How does a protein grip the flat face of a β-sheet, where charged side chains stand shoulder to shoulder with greasy ones? Covering the greasy patches pays, but covering a charge costs it its water. That was the problem posed by elongation factor 1-beta from the TACK group of archaea, and our binder was a nanobody. Every structure and every binding outcome here came from computation, with nothing measured.

The target was this: MSKVLIRIRILPTETSVDLKELASRISTALKGIADVIRTVEEPIAFGLSALIVDLVMDEREGGTYDIEQTLSSVDGIGELDIVRVSLLSGA

The starting nanobody was this: EVQLVESGGGQVETGGSLRLSCQASGSLLDIEFMAWFRQRPGKEREFVATIYTDPPQITYGSSVKGRFTISRDNAKSTVYLQMNSLKPEDTAVYYCYAFKGDTDSWGQGTQVTVSS

Modelled complex:
Amino acid sequence: MSKVLIRIRILPTETSVDLKELASRISTALKGIADVIRTVEEPIAFGLSALIVDLVMDEREGGTYDIEQTLSSVDGIGELDIVRVSLLSGA
Amino acid sequence: EVQLVESGGGQVETGGSLRLSCQASGSLLDIEFMAWFRQRPGKEREFVATIYTDPPQITYGSSVKGRFTISRDNAKSTVYLQMNSLKPEDTAVYYCYAFKGDTDSWGQGTQVTVSS
């Protein structure tokens, strides 16, 4: 089964959201579904940063939908965008 | 395209240690991230560890955190996976992986066998 690298961009609901705690909640929510391999804070405006998350999961139909549905219950996520999907071809 | 050559696999008893090496063609500074994946018998390939170049960041799979360490030596264009406290469930083919320029490269894999 091939793996996919998915980069998502998350805007917090407000500037007071602790992005380190948000990243932790995201990793916990995705346990068993995808491996979070990186989190980076990207400044957008003064006081507001986006969270950029790289994750790896099995390639399957509806995979990006599953990520969105799983993260829909995570407190502090205001907007979620799938920015990149890259196939990790097997050896 | 990055050429990757793994080495260091073998057979070891439970509780033992092994160090895997992955030599990449060209400079590691030009590679966005390198990673180790493994494929256990009858299972799909799974994430073990990553090391990102810029900004530097290391991440581990939950089953190996605290026991495995990924590192790099830029002068030797080599990434390492130090595996300590090995368990029978760590038995797998370990694959080195590089992601550069929106393309991927995989090594040939090296077998690690942990006997009970």

Numbering runs straight along each chain, with no antibody scheme, and mutations always refer to the binder. Each variant was compared with the working design, the best up to that point. The start had no convincing pose on the target.

We began with P55K in CDR2 and Y97W in CDR3, which left the predicted hold on the target looser. Neither the start nor this variant docked reliably, so there were no contacts to explain why.

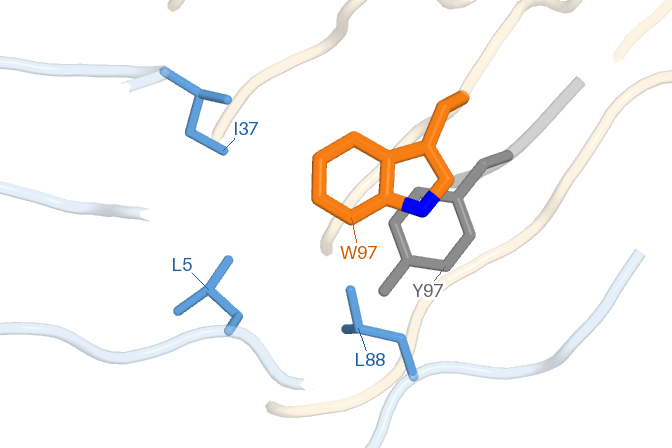
Y97W near the target's L5, I37 and L88, with the old side chain gray, the new one orange and target residues blue. Only one of the repeated predictions is pictured each time, with dashes for its possible hydrogen bonds; the text follows the consensus of the predictions, so the two can differ.

For F33Y in CDR1 with Y52W in CDR2, the computed binding was weaker. Enlarging these aromatics still gave no dependable pose, and we kept the start.

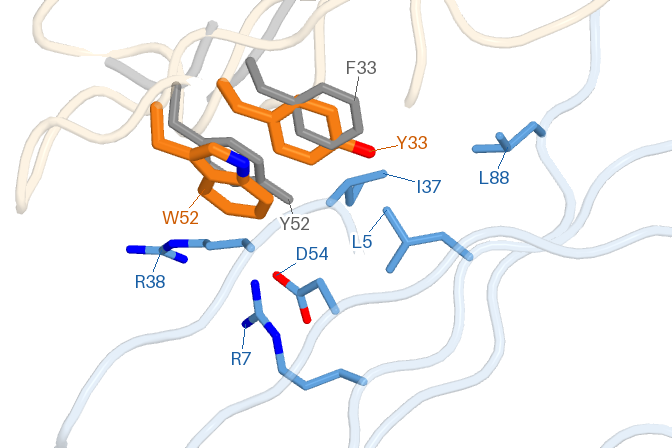
F33Y and Y52W with the target's L5, R7, I37, R38, D54 and L88.

Y52D alone seemed, in the model, to enhance affinity. Now a pose emerged, with the aspartate lying against the target's R38 and forming a salt bridge to it. A short carboxylate presumably gave that arginine a charge partner that tyrosine could not. This became the working design.

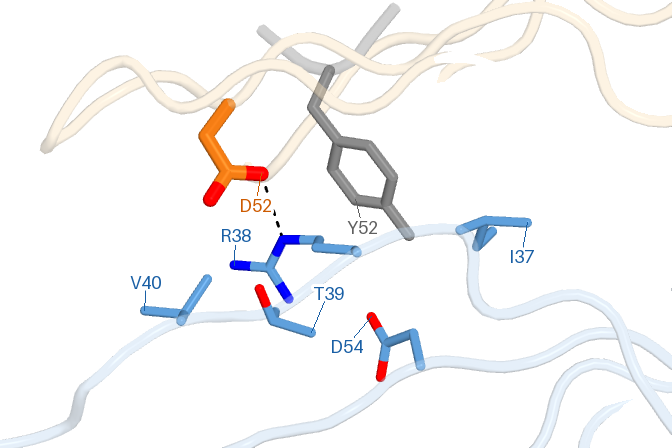
Y52D with the target's I37, R38, T39, V40 and D54.

What did F33V with D52E do to predicted binding? It reduced it sharply, and the pose dissolved. F33 had rested on the target's I37 and R38, beside the D52 salt bridge. Valine offers less surface and glutamate carries its charge farther out, so either could have spoiled the fit.

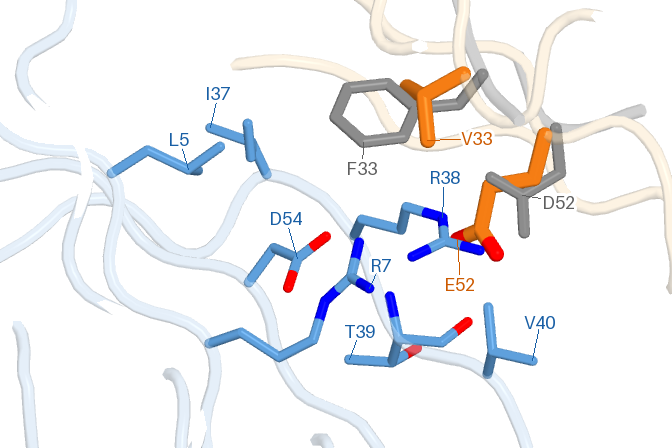
F33V and D52E laid onto the earlier design's pose, around the target's I37 and R38.

Adding E32P in CDR1 was expected to make binding much weaker. E32 had formed salt bridges with the target's R7 and R38, and without it no reliable pose remained. Proline removes the charge and also constrains the backbone, and both may have mattered.

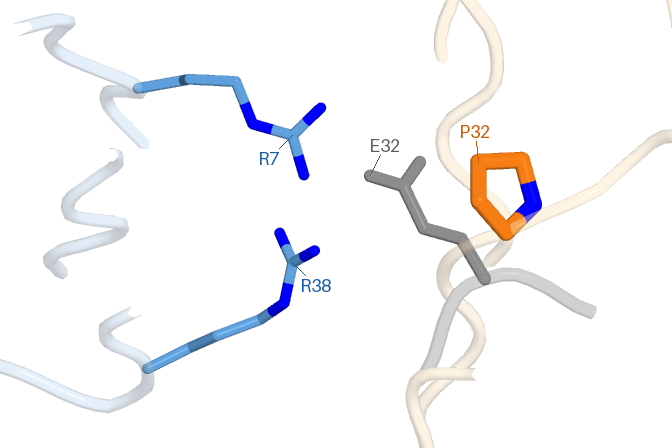
E32P with the target's R7 and R38.

Y97R with D104E, both in CDR3, loosened the modelled hold. Arginine still lay on the target's L88, as tyrosine had, and glutamate packed there where aspartate had only grazed. But framework W106 lost its contact with that leucine and its hydrogen bond to the target's S89 backbone, which may have been the cost.

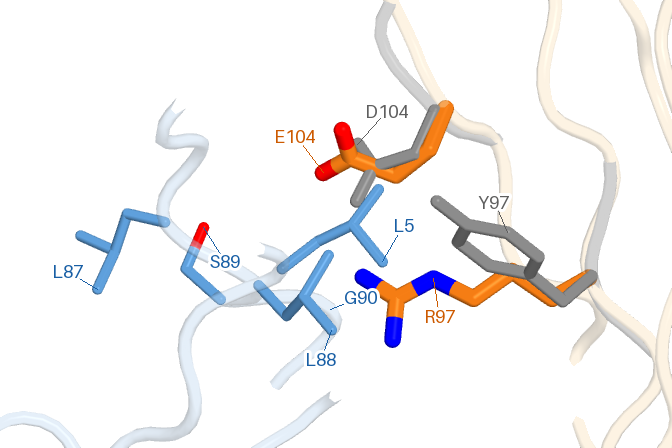
Y97R and D104E with the target's L5 and L87 through G90.

The calculation for Y97F with D102V, also in CDR3, gave tighter binding. Phenylalanine stayed on the target's L88, while valine gave up a salt bridge and merely brushed the target's R84. E32 lost its bridge to the target's R38, and W106 left L88. In exchange, binder F33, F37 and R45 gained packing on the target's L5, I37 and A91, respectively. Perhaps that outweighed the losses. We carried both mutations forward.

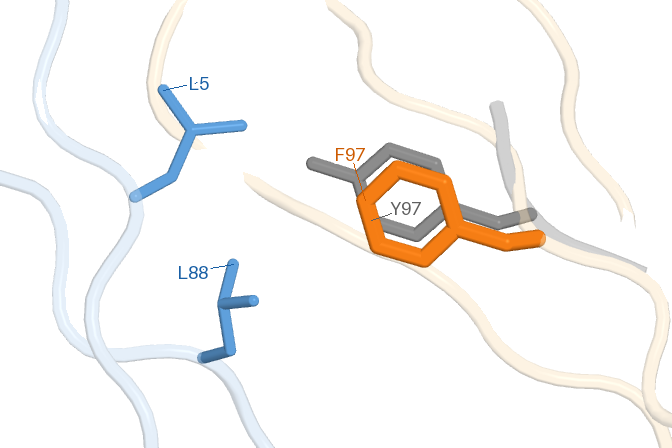
Y97F with the target's L5 and L88.

G101F in CDR3 appeared to leave predicted affinity about intact. Both residues hydrogen-bonded to the target's R84 through their backbone, and the ring added no contact. Glycine stayed.

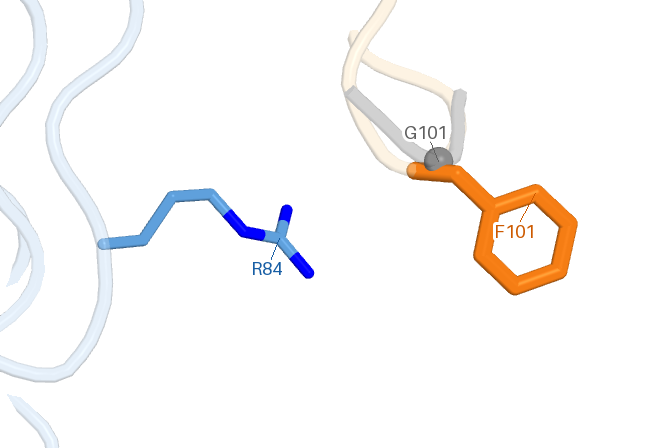
G101F with the target's R84.

What F97Y with F99Y did to computed binding was essentially nothing. Position 97 still touched the target's L88, which gained binder W106 and lost D104 as a neighbor. F99 had packed on the target's L5 and S86, whereas tyrosine kept L5 and hydrogen-bonded to R84 and S86. Such bonds may only repay the water they displace. The working design stood.

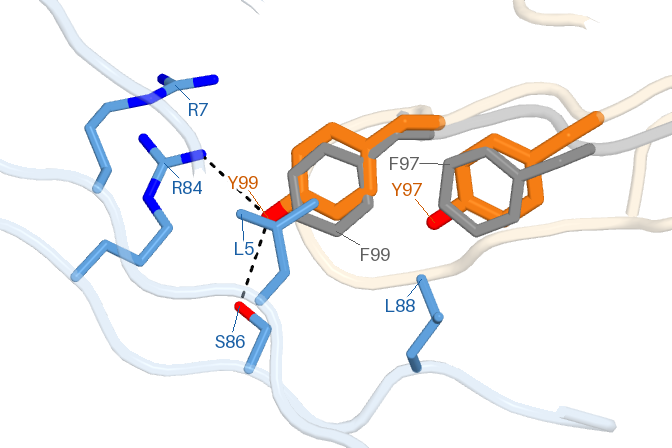
F97Y and F99Y with the target's L5, R7, R84, S86 and L88.

Adding Q57W in CDR2 together with V102D was predicted to tighten binding. Glutamine had touched the target's V40, and the broader indole covered E41 too. The restored aspartate regained its salt bridge to the target's R84 and hydrogen-bonded to S86. Nearby, D104 gained a bond to the target's G90 backbone, while F97 left L88 and W106 lost its bond to S89. We kept both mutations, unable to divide the credit.

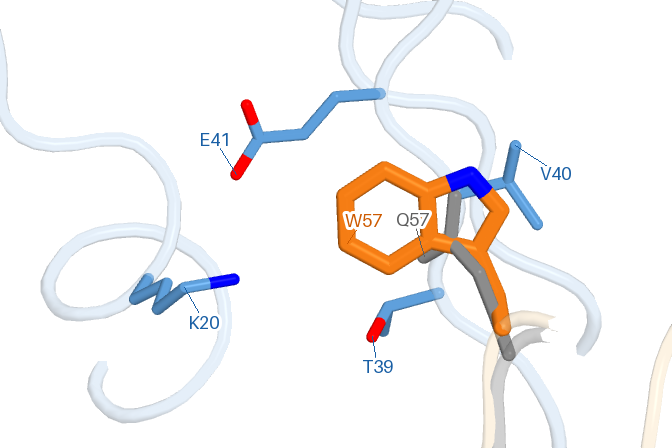
Q57W with the target's K20, T39, V40 and E41.

D52Y with F99G left the predicted grip far looser, with no trustworthy pose. Together they removed the salt bridge to the target's R38 and the ring covering its L5 and S86, so two separate parts of the interface probably suffered.

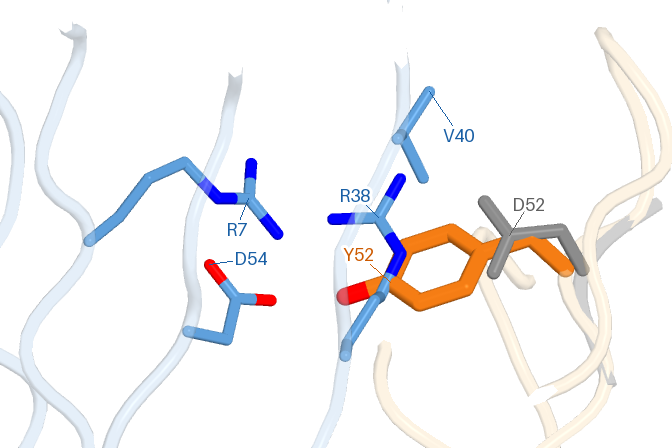
D52Y laid onto the earlier design's pose, with the target's R7, R38, V40 and D54.

For E32V with D102T, computed binding was much weaker, and the pose was lost. E32 had been bridging the target's R7 and R84, and D102 had engaged R84 and S86. The neutral replacements likely left those arginines without partners.

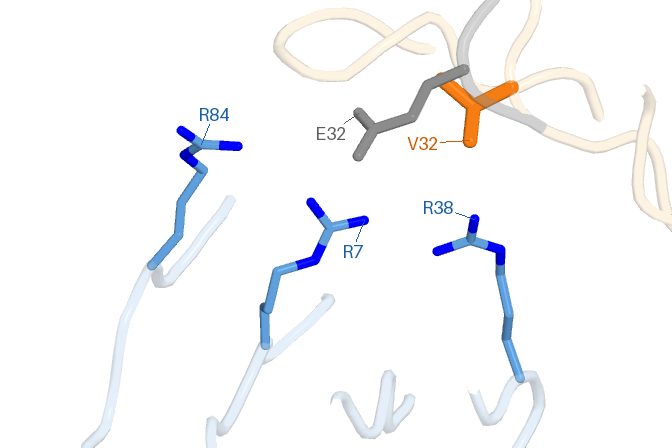
E32V with the target's R7, R38 and R84.

D52Y with W57Q seemed to diminish modelled affinity, though a pose survived. Tyrosine traded the salt bridge to the target's R38 for packing on I37, R38 and D54, and a hydrogen bond to D54. Glutamine touched R38 instead of V40 and E41. Binder E44 also lost its salt bridge to the target's K3, and E32 came near the like-charged D54. So tyrosine could be accommodated, apparently in a less favorable arrangement.

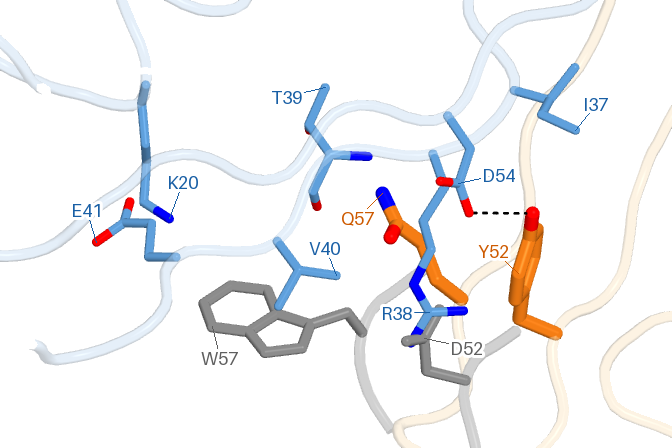
D52Y and W57Q with the target's K20, I37 through E41, and D54.

The effect of D102R with D104N on predicted binding was a steep reduction, leaving no credible pose. D104 had lain along the target's L88 and S89, hydrogen-bonding to S89 and G90, and asparagine is a weaker acceptor. At 102, arginine put a positive charge where aspartate had paired with the target's R84. Repulsion was plausible, but was not tested alone.

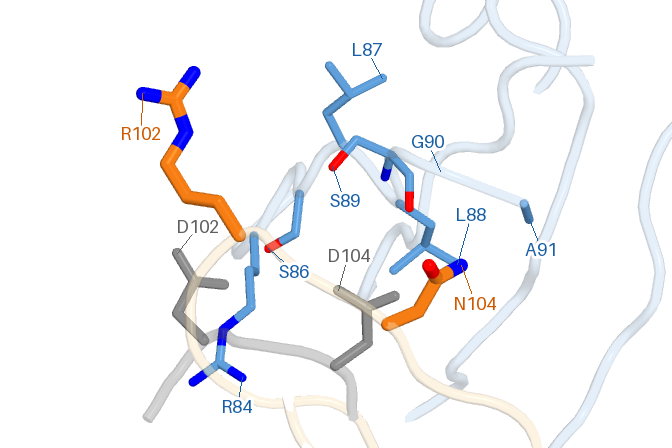
D102R and D104N with the target's R84 and S86 through A91.

Adding F99W with G101N was expected to make binding tighter. Tryptophan kept phenylalanine's contacts with the target's L5 and S86 and also reached L88. Neither residue at 101 made steady contact. E32 shifted from the target's R84 to R38, and framework F47 settled on its D35. The larger ring was the natural explanation, although asparagine might have reshaped the loop. Both joined the working design.

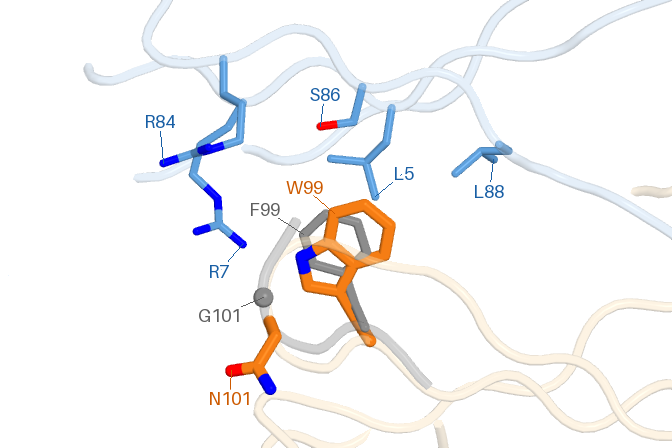
F99W and G101N with the target's L5, R7, R84, S86 and L88.

L29S with M34I, in CDR1, left the computed hold about as it was. Neither position touched the target consistently, before or after, and we did not adopt them.

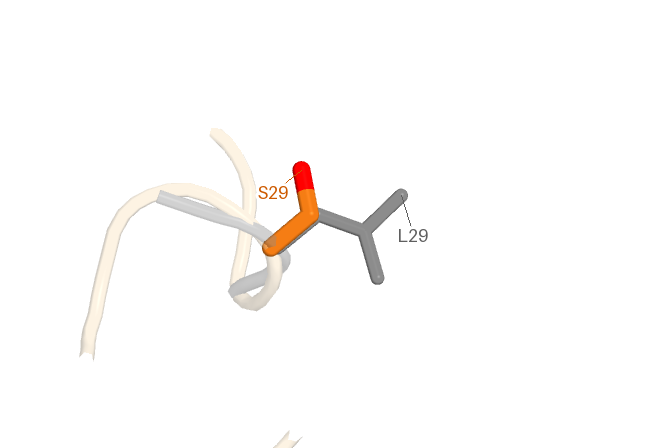
L29S, with no target residue close enough to be drawn.

For F33H with W57F, the computation gave far weaker binding and no settled pose. F33 had covered the target's I37 and R38, and W57 its V40 and E41. Histidine is more polar and phenylalanine smaller than the rings they replaced, so either patch may have lost needed cover.

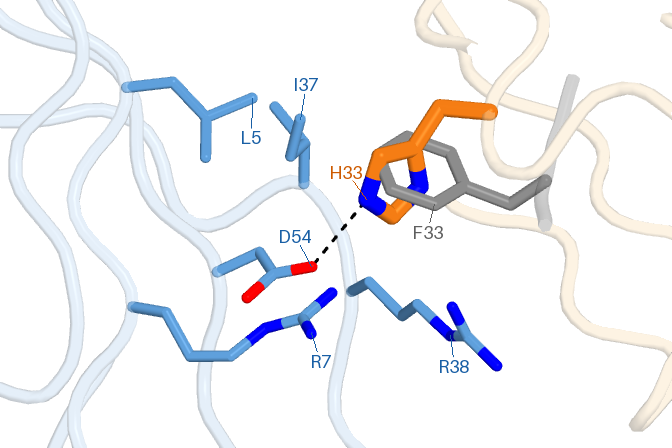
F33H with the target's L5, R7, I37, R38 and D54.

The best design overall therefore carried Y52D, Q57W, Y97F, F99W and G101N. It had a confidently modelled interface and was predicted to bind far better than the start.

Its sequence was this: EVQLVESGGGQVETGGSLRLSCQASGSLLDIEFMAWFRQRPGKEREFVATIDTDPPWITYGSSVKGRFTISRDNAKSTVYLQMNSLKPEDTAVYYCFAWKNDTDSWGQGTQVTVSS

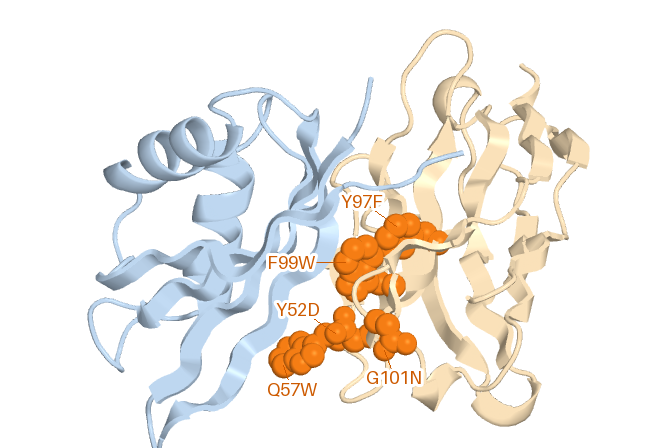
The final complex, with the target pale blue, the binder pale orange and side chains that differ from the start as orange spheres.

So what did this target want? The predictions favored carboxylates facing its arginines: binder E32 for R7 and R38, D52 for R38, and D102 for R84, although valine at 102 was tolerated in one pairing. Between those charges they favored broad rings, with binder F33 on the target's I37 and R38, W57 on V40 and E41, and W99 across L5, S86 and L88. At the edge, binder D104 hydrogen-bonded to the target's S89 and G90, while framework F37 and F47 helped cover its I37.

The predictions argued against proline at 32, stripping or reversing those negative charges, and shrinking those rings. Most such changes came in pairs, so the individual blame remained uncertain. Extra hydroxyls at 97 and 99, a ring at 101, and changes at 29 and 34 offered no clear predicted gain.